Interviewer: What is the target, and where on it does the binder sit?

Designer: It is a periplasmic or secreted protein, and the chain shown may be only one domain of it. The site mixes greasy and charged surface. Phe140, Met117, Met124, Leu128, Met194 and Met199 offer hydrophobic contact, while Glu69, Glu121, Lys125, Asp129 and Arg134 carry charge. Exposed backbone around Thr130 to Ile132 and at Gly214 can take hydrogen bonds.

Interviewer: Here are the two starting chains.
Target: MKMMKTLLILAITTSTMMAQSTLPPPTIDVTGEGIVNVIPDEVTINIRVENTGENTKTLKQQNDATVNEVLKFLKKTGIDDKDVRTEYMNLSKNYDYNSKTYTFAANQSLSVKLRDMNKYEPVMKGLLDTGINRIDGVTFSSSNIEALESQARKKAVENAKMKAEEYASVLNQTVGKAVLISEFRNNSGPQPMMYKSAMMADSSSGGEQTISPGEMEIKTTVNVSFLLN
Starting binder, a minibinder of 80 residues: EDIRINFNKGDRAAFEAAIRALVEAYLLGFMSLKSIFEMLKKIAERSGESEEYIFDIFQKFMRADGFDDDFDIPLKFRIN

A model of the two together, with the target as the first chain:
């Protein structure tokens, strides 16, 4: 009884190895794109405070004073504390060729999320009145971003399937099961180009814009391999 | 002496990111051109750069972001 079980296992393994070595499956390999447009309702502003000096205690005091100015401004503007993130201060030592001495540099990054887009203009203007040295970036997004990304993924796979069906139908064949899906990840940020018609009305009206807000594009690209029947 | 400097002169990354943010806000319709040019003047003042230089960066970014390859700043905002 043990010898028959061992022999059966050996016969099964040899058969499967031979089948795997001889036949690549016929496939249709396509790229699918899914696009969802949304009016952004959130923005994240990344800023930086930088100071230099020869005395680390004075340098820290200057940096903290500027950060406190920013935080006080944001609180006065009605920004919830949970929407402001402050990184730890970074301190470095550098050689200054002009003075031929070592100097210290302090920097500290802050991240501000705005959930009310009407605050974007007054917050940006007020930040420029503080002692910040740098705006590292601004990212527009949606509070519904996860659902919109899911929707874009579904559209990408649907687009890939439609392309595969077009190719197969011309050959009087059919599309089988998907055997490989690979997502092109990248770019969770807003697209530079929105609806051009929405933006052009400003220059024709002589100053003030009266048109609808633009939309940002959420795009997902997938590679899909379908069996070709 | 502690001089309040918002943007370091010659640090293009510091004010270019701010200008890109203004371009994006305009394209999305959250700021008017009037408000944007007011802020560009403030960026020029705080960075120590000329208004013309800052406005040209803004125009370059407006064209490069695909809004309008021929975008020109309305003449009423230009100060040479």
């Amino acid at each position: 009884m043990k010898m028959m079980k061992t022999l059966l296992i050996l016969a099964i393994t040899t058969s499967t190895m031979m089948a795997q070595s001889t036949l690549p499956p016929p496939t249709i390999d396509v790229t699918g794109e899914g696009i969802v447009n949304v009016i952004p309702d959130e923005v994240t502003i990344n800023i930086r405070v930088e100071n230099t000096g020869e005395n680390t205690k004075t340098l820290k005091q200057q940096n903290d004073a500027t950060v406190n100015e920013v935080l006080k401004f944001l609180k006065k503007t009605g920004i919830d504390d949970k929407d402001v993130r402050t990184e730890y201060m970074n301190l470095s030592k550098n050689y200054d060729y002009n003075s031929k001495t070592y100097t210290f540099a302090a920097n500290q990054s802050l991240s501000v999320k705005l959930r009310d887009m009407n605050k974007y203009e007054p917050v940006m203007k007020g930040l420029l009145d503080t002692g910040i040295n740098r705006i590292d970036g601004v990212t527009f997004s949606s509070s519904n971003i996860e659902a919109l990304e899911s929707q874009a993924r579904k559209k990408a796979v649907e687009n890939a399937k439609m392309k595969a069906e077009e190719y197969a139908s011309v050959l009087n064949q059919t599309v089988g099961k998907a055997v490989l899906i690979s997502e092109f990840r990248n770019n969770s940020g807003p697209q530079p180009m929105m609806y051009k018609s929405a933006m052009m009305a400003d220059s024709s009206s002589g100053g003030e814009q009266t048109i609808s807000p633009g939309e940002m594009e959420i795009k997902t690209t997938v590679n899909v391999s379908f069996l070709l029947n | 002496e502690d001089i309040r400097i918002n943007f370091n002169k010659g640090d293009r990354a510091a004010f270019e990111a701010a200008i890109r943010a203004l371009v994006e806000a305009y394209l999305l319709g959250f700021m008017s051109l009037k408000s944007i040019f007011e802020m560009l003047k403030k960026i020029a003042e705080r960075s120590g750069e000329s208004e013309e230089y800052i406005f040209d960066i803004f125009q370059k970014f407006m064209r490069a972001d695909g809004f309008d390859d021929d975008f020109d700043i309305p003449l009423k905002f230009r100060i040479n």

Designer: In the starting model, helix 1 and the loop after it cover Pro40, Tyr120 and Phe140, and helix 2 runs along Glu121 to Asp129. One caution: every structure and every verdict here is computed, and nobody has measured binding.

Interviewer: The first trial pairs Leu28Phe, on helix 1, with Pro74Met, on helix 4. Is the double variant predicted to be the better binder?

Designer: Yes, it is predicted better, and it becomes the parent sequence. Leu28 touches the target's Pro40, Phe140, Met194, Gly214 and Glu215. Phe28 keeps most of that, gives up Met194, and reaches Pro190, Pro192 and Met216. The backbone hydrogen bond to Gly214 passes from residue 28 to the binder's Leu27. A broad aromatic ring plausibly suits this greasy pocket, but residue 74 has no steady target contact before or after, and the two edits aren't separated.

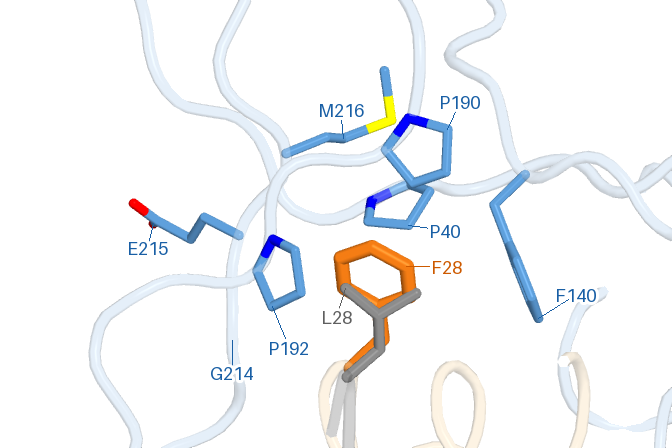
Leu28Phe beside target residues Pro40, Phe140, Pro190, Pro192, Gly214, Glu215 and Met216, with the old side chain gray, the new one orange and the target blue. Throughout, dashed lines are the polar contacts of just the one model drawn; the text follows the consensus of the predictions, so the two can differ.

Interviewer: Next come Ile3Phe and Asp68Asn, both in loops. Would the pair strengthen how the binder grips the target?

Designer: No, the grip is predicted to be far weaker, so the parent sequence stands. Neither position has a steady target contact in either version. The pose shifts: the binder's Leu27 leaves Pro192, while Ile5 picks up Asn51 and Asn133. Those contacts don't account for so large a drop.

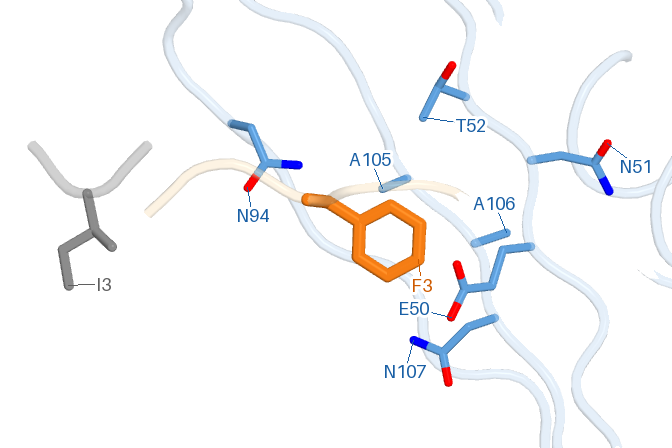
Ile3Phe, with the old binder laid onto the new pose, near target residues Glu50, Asn51, Thr52, Asn94, Ala105, Ala106 and Asn107.

Interviewer: Then take Asp68Asn alone. Can you tell me whether it damages the interface?

Designer: Yes, binding is predicted to suffer badly, and the edit is dropped. So Asp68Asn is enough by itself to spoil the prediction, and Ile3Phe's share in the previous trial stays unknown. The edit removes a negative charge, yet residue 68 touches nothing on the target either way, and Leu27 even gains Met194. The contacts leave the result unexplained.

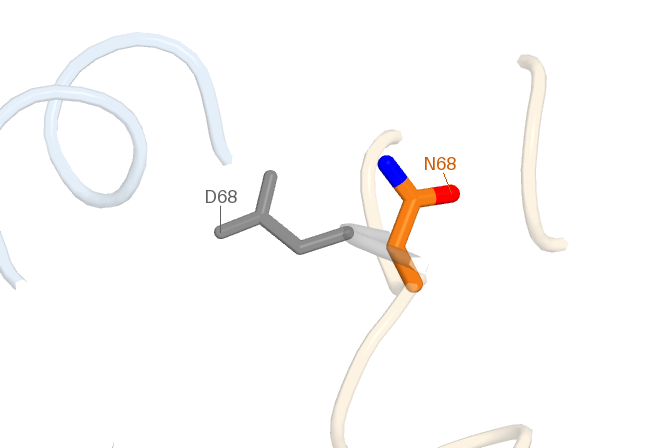
Asp68Asn, with the old binder laid onto the new pose and no target residue close enough to be drawn.

Interviewer: The next trial joins Met31Asp, in the loop after helix 1, with Glu38Asp, on helix 2. Is this variant predicted to be the better binder?

Designer: No, it is predicted comparable, so the parent sequence is kept. Met31 rests on the target's Tyr120 and Glu121; Asp31 keeps Tyr120 but sits near Glu121, a like charge. Glu38 has a salt bridge with Lys125, which the shorter Asp38 hardly reaches. New contacts from Ala14, Ala18 and Ala21 to Arg134, Ile135 and Gly137 may offset those losses.

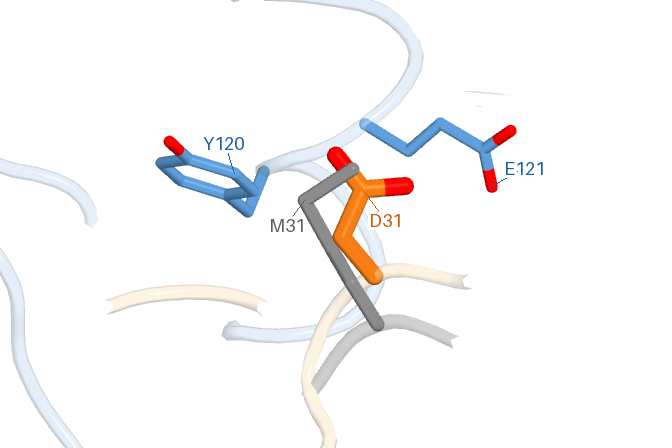
Met31Asp beside target residues Tyr120 and Glu121.

Interviewer: Would Arg46Phe, on helix 2, strengthen the grip?

Designer: No, it is predicted to weaken it greatly, and the parent sequence stays. The Arg46 side chain hydrogen-bonds to the target's backbone at Leu128, Thr130 and Ile132. A phenylalanine side chain can't make such bonds, which is the likely reason. The model of the variant is too uncertain to say what Phe46 touches instead.

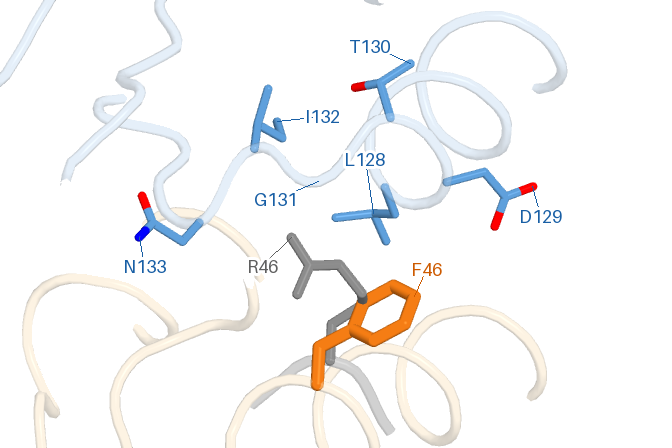
Arg46Phe near target residues Leu128, Asp129, Thr130, Gly131, Ile132 and Asn133.

Interviewer: Now Leu22Tyr, on helix 1. Does that edit harm the interface?

Designer: No, it is predicted to benefit binding, and it joins the parent sequence. Leu22 has no steady target contact, whereas Tyr22 lies against Met124 and Ile135. The likely gain is an aromatic ring filling space that leucine leaves empty. Elsewhere, Asn6 bonds to the backbone of Leu128 and Ser32 to Glu121, though Arg46 loses its bond at Thr130.

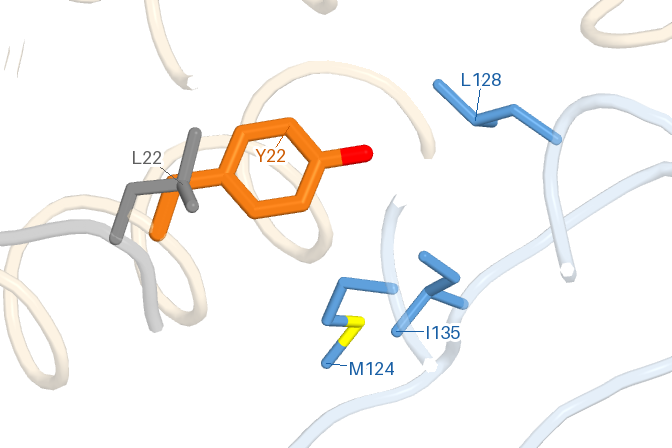
Leu22Tyr beside target residues Met124, Leu128 and Ile135.

Interviewer: Is Ser32Tyr, in the loop between helices 1 and 2, predicted to give a better binder?

Designer: No, it is predicted worse, and the edit is not kept. Ser32 hydrogen-bonds to the target's Glu121 through both its backbone and its side chain. Tyr32 only grazes Glu121, Glu208 and Gln209, and Tyr22 loses Ile135. The bulkier side chain probably doesn't fit where the small serine does.

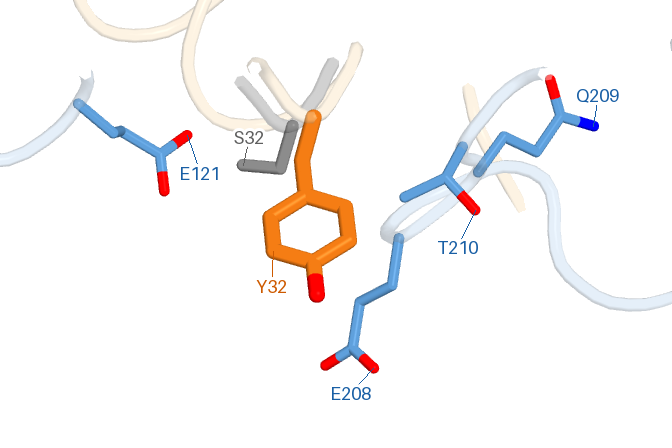
Ser32Tyr near target residues Glu121, Glu208, Gln209 and Thr210.

Interviewer: Would Ser35Gln, on helix 2, tighten the hold?

Designer: Yes, it is predicted to strengthen binding, and the parent sequence now carries it. The contacts don't make the reason obvious. Ser35 hydrogen-bonds to Glu121 and Lys125, while Gln35 merely lies against Glu121. Asn6 moves its side-chain bond from the backbone of Leu128 to that of Ile132, but Tyr22 loses Ile135 and Ser32 loses its backbone bond to Glu121.

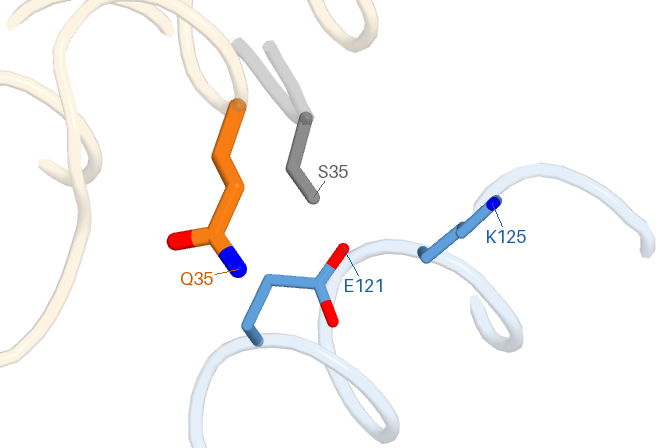
Ser35Gln beside target residues Glu121 and Lys125.

Interviewer: The next trial combines Arg4Asp, in the first loop, with Met39Leu, on helix 2. Would you expect damage?

Designer: Yes, binding is predicted to suffer, so neither edit is kept. Arg4 forms a salt bridge with the target's Glu69; Asp4, with its charge reversed, finds no steady partner. Leu39 touches the same Met124, Lys125 and Leu128 as Met39 does. Arg46 also loses its salt bridge with Asp129. The lost charge pairing at Glu69 may contribute, but this pair can't show how much.

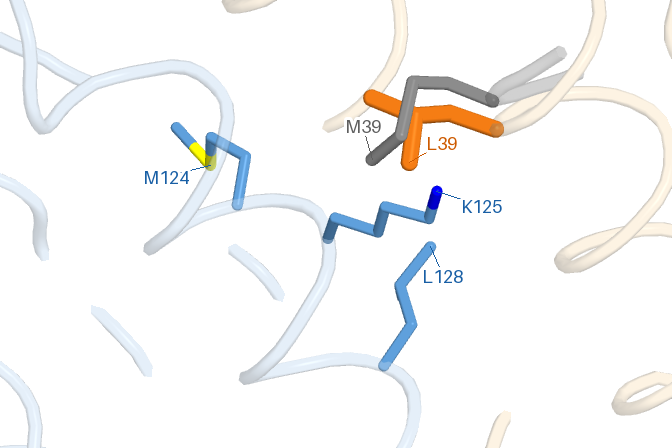
Met39Leu beside target residues Met124, Lys125 and Leu128.

Interviewer: Ala14Leu and Phe28Tyr, both on helix 1, come together next. Is that variant predicted to bind better?

Designer: No, it is predicted far worse, and the parent sequence remains. Ala14 touches only Arg134, while Leu14 also meets Leu128, Asn133 and Ile135. Tyr28 holds nearly the same surface as Phe28, trading Pro192 for Pro190. But the pose shifts, and Asn6 loses its contacts at Thr130, Gly131 and Ile132. The larger Leu14 may force that movement, though the pair leaves it open.

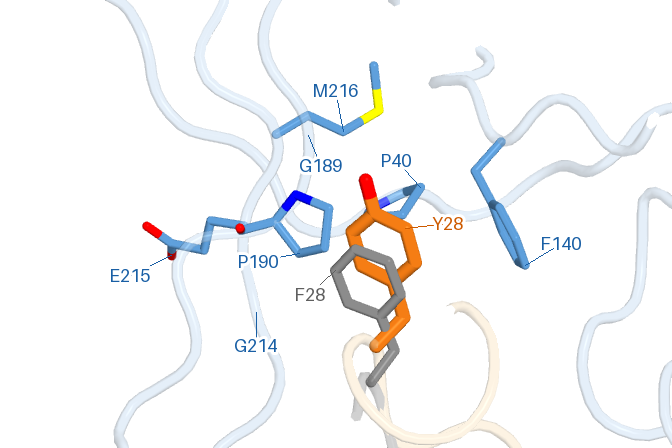
Phe28Tyr beside target residues Pro40, Phe140, Gly189, Pro190, Gly214, Glu215 and Met216.

Interviewer: Would Asp11His, in a loop, together with Leu27Met, on helix 1, improve the grip?

Designer: No, the grip is predicted to weaken greatly, and both edits are dropped. Asp11 only grazes the target's Arg134, and His11 makes no steady contact. Leu27 touches Pro192, Met194 and Met199; Met27 keeps Pro192 and the backbone bond to Gly214 but swaps the two methionines for Met193. Asn6 again loses Thr130 to Ile132. Losing the negative charge facing Arg134 may matter, but the blame can't be divided.

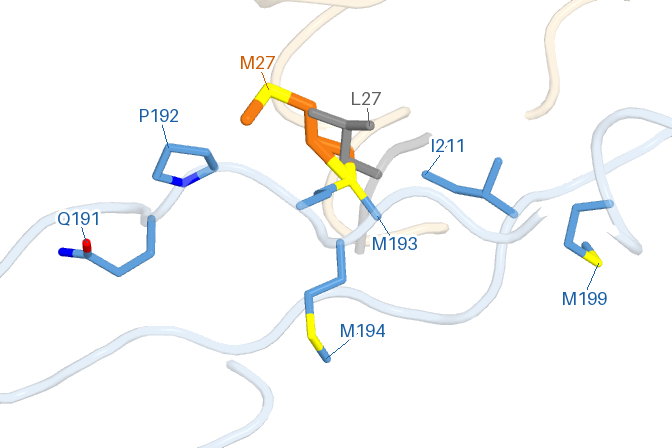
Leu27Met near target residues Gln191, Pro192, Met193, Met194, Met199 and Ile211.

Interviewer: Ala21Ser and Phe28Trp, again both on helix 1: do they hurt the interface?

Designer: Yes, binding is predicted to suffer, and the parent sequence is unchanged. Ser21 still bonds to the target's Tyr120 and touches Val138, adding Phe140. Trp28 keeps Pro40, Phe140 and Gly214, with a new side-chain bond to the Gly214 backbone, but gives up Pro192, Glu215 and Met216. Tryptophan may be too large for this pocket, although the shifted pose also costs Arg46 its salt bridge with Asp129.

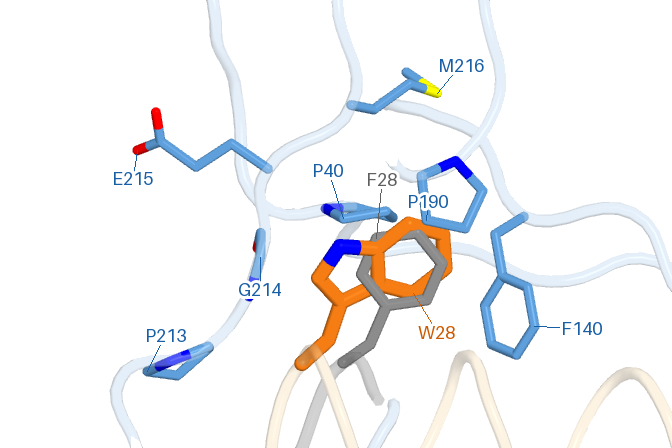
Phe28Trp beside target residues Pro40, Phe140, Pro190, Pro213, Gly214, Glu215 and Met216.

Interviewer: Is Asn8Met, in the first loop, predicted to be an improvement?

Designer: No, it is predicted worse and is set aside. Asn8 lightly touches the target's Glu50 and Asn133, and Met8 has no steady contact. Both neighbors are polar, so a greasy side chain probably has little to gain there. Ala18 does pick up Ile135.

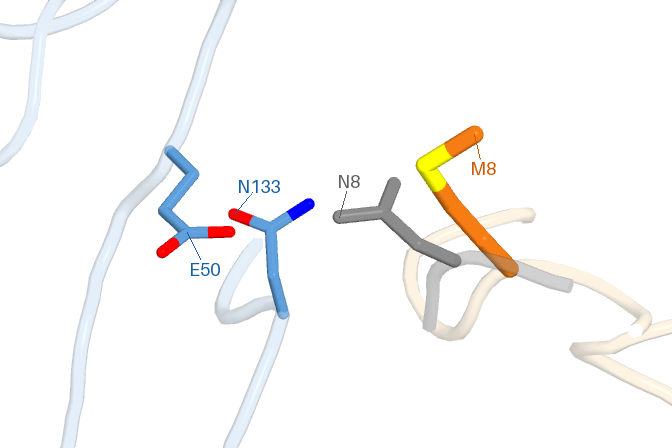
Asn8Met near target residues Glu50 and Asn133.

Interviewer: Would Met39Leu by itself, on helix 2, strengthen binding?

Designer: No, it is predicted to weaken it, so Met39 stays. This shows that the edit is unfavorable even without Arg4Asp. Both side chains touch Met124, Lys125 and Leu128, so the list of contacts doesn't explain the loss. The one visible change is at Asn6, which leaves Gly131 and bonds to the backbone of Leu128.

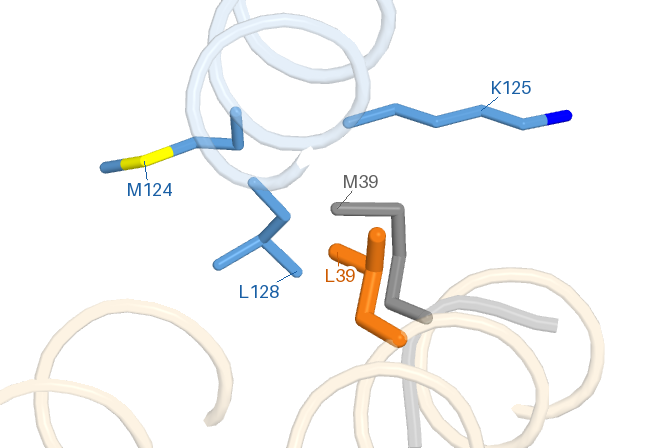
Met39Leu, as a single edit, beside target residues Met124, Lys125 and Leu128.

Interviewer: What about Arg46Ile, on helix 2: does it damage the interface?

Designer: Yes, the predicted harm is large, and the parent sequence holds. In this parent, Arg46 forms a salt bridge with the target's Asp129. Ile46 has no charge to offer and only grazes Leu128. The pose shifts, and Asn6 loses its bonds at Thr130, Ile132 and Asn133. As with Arg46Phe, the likely cause is a polar, charged partner replaced by a greasy one.

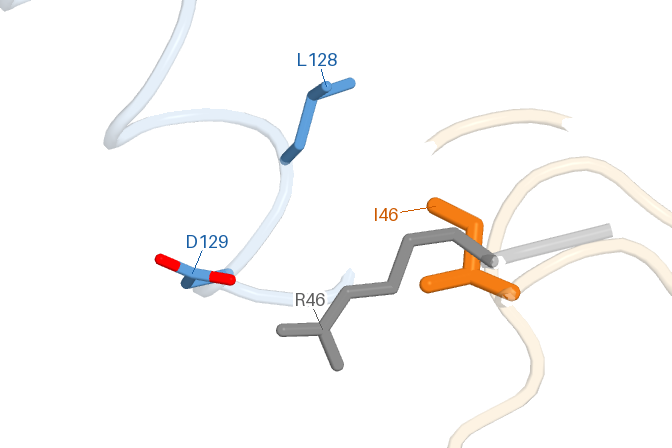
Arg46Ile beside target residues Leu128 and Asp129.

Interviewer: Arg4His, in the first loop, is paired with Gln35Lys, on helix 2. Is this one predicted better?

Designer: No, it is predicted far worse, and neither edit is carried forward. Arg4 loses its salt bridge with Glu69, and His4 only skims Thr66 and Thr130. Lys35 still lies against Glu121, but Met39 loses Met124 as the pose shifts. Histidine is a weaker stand-in for arginine's positive charge, which may explain part of it.

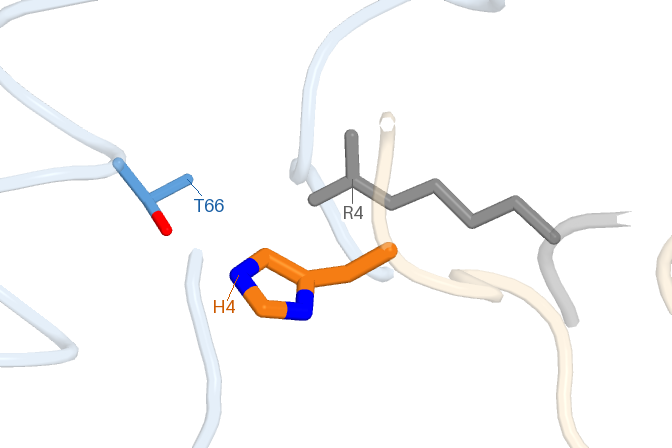
Arg4His, with the old binder laid onto the new pose, near target residue Thr66.

Interviewer: Would Leu33Asp, at helix 2, strengthen the hold?

Designer: No, it is predicted to weaken it, and the edit is rejected. That is surprising, because Leu33 only skims Met199 while Asp33 gains hydrogen bonds at Glu208 and Thr210 and touches Gln209. In exchange, Asn6 loses its backbone bond to Asn133, Ala17 loses Asp136 and Met39 loses Met124. Placing a negative charge near Glu208 may also count against it.

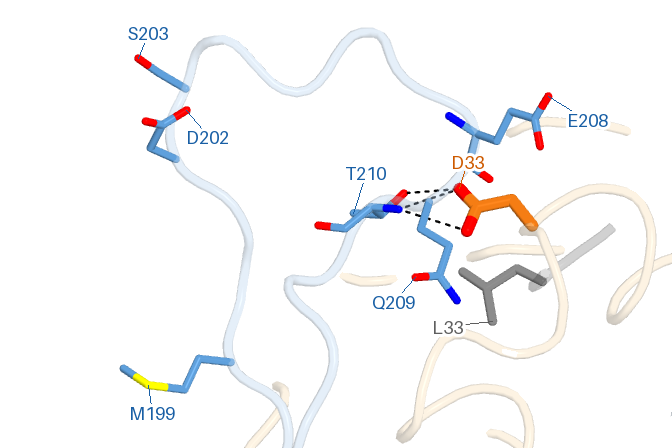
Leu33Asp near target residues Met199, Asp202, Ser203, Glu208, Gln209 and Thr210.

Interviewer: And Leu27Trp, on helix 1, with Phe67Arg, in a loop: do they harm binding?

Designer: Yes, binding is predicted to suffer, and the parent sequence stays. Trp27 keeps Pro192, Met194 and the backbone bond to Gly214 but loses Met199. Phe67 rests on Met194 and Met199, whereas Arg67 only grazes Tyr195. A charged side chain probably suits that methionine patch poorly, though the two edits aren't separated.

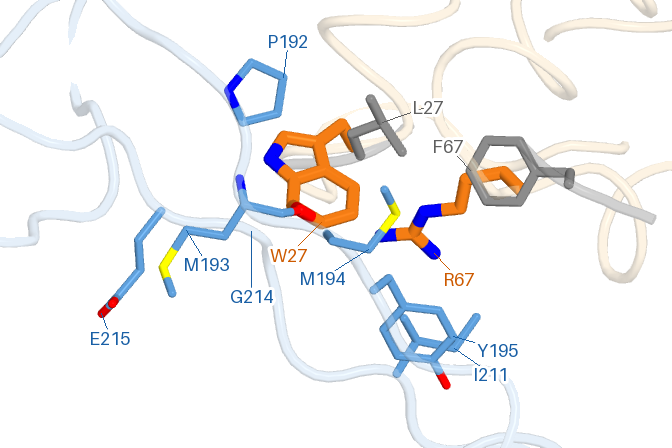
Leu27Trp and Phe67Arg near target residues Pro192, Met193, Met194, Tyr195, Ile211, Gly214 and Glu215.

Interviewer: Which design ends up on top?

Designer: The parent sequence carrying Leu28Phe, Pro74Met, Leu22Tyr and Ser35Gln, which is predicted to bind far better than the start.
Final binder: EDIRINFNKGDRAAFEAAIRAYVEAYLFGFMSLKQIFEMLKKIAERSGESEEYIFDIFQKFMRADGFDDDFDIMLKFRIN

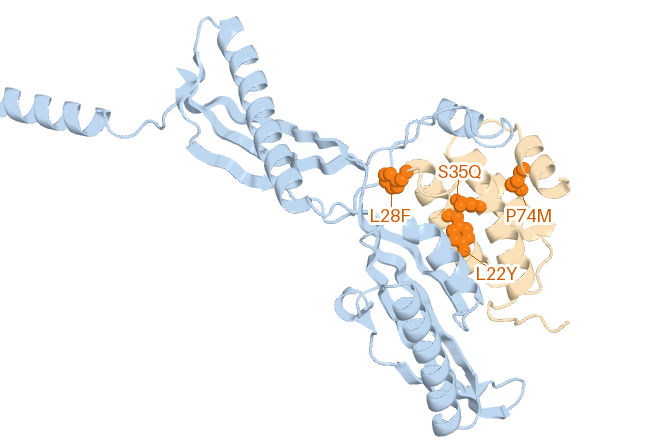
The whole final complex, with the target pale blue, the binder pale orange and the side chains that differ from the start shown as orange spheres.

Interviewer: So what does this target want from a binder?

Designer: The predictions favor a greasy helix 1 flanked by well-placed polar and charged residues. Phe28 suits the pocket around Pro40, Phe140 and Gly214; the tyrosine and tryptophan versions fare worse, though each came with a second edit. Tyr22 is favored over leucine against Met124. Leu27 and Phe67 cover Met194 and Met199, and the replacements tried there did worse, always in pairs.

On helix 2, position 46 calls for arginine, facing Asp129 and the nearby backbone: both greasy replacements are predicted to be far worse. Met39 is favored over leucine, and Gln35 over serine, for reasons the contacts don't show. Arg4 pairs with Glu69, and losing it coincides with poorer predictions, again only in pairs. Ser32 should stay small beside Glu121.

What to avoid is a greasy side chain at 46, bulk at 32, and aspartate at 33, even though it adds hydrogen bonds. Leave Asp68 alone too: it touches nothing on the target, yet changing it to asparagine is predicted to be very costly.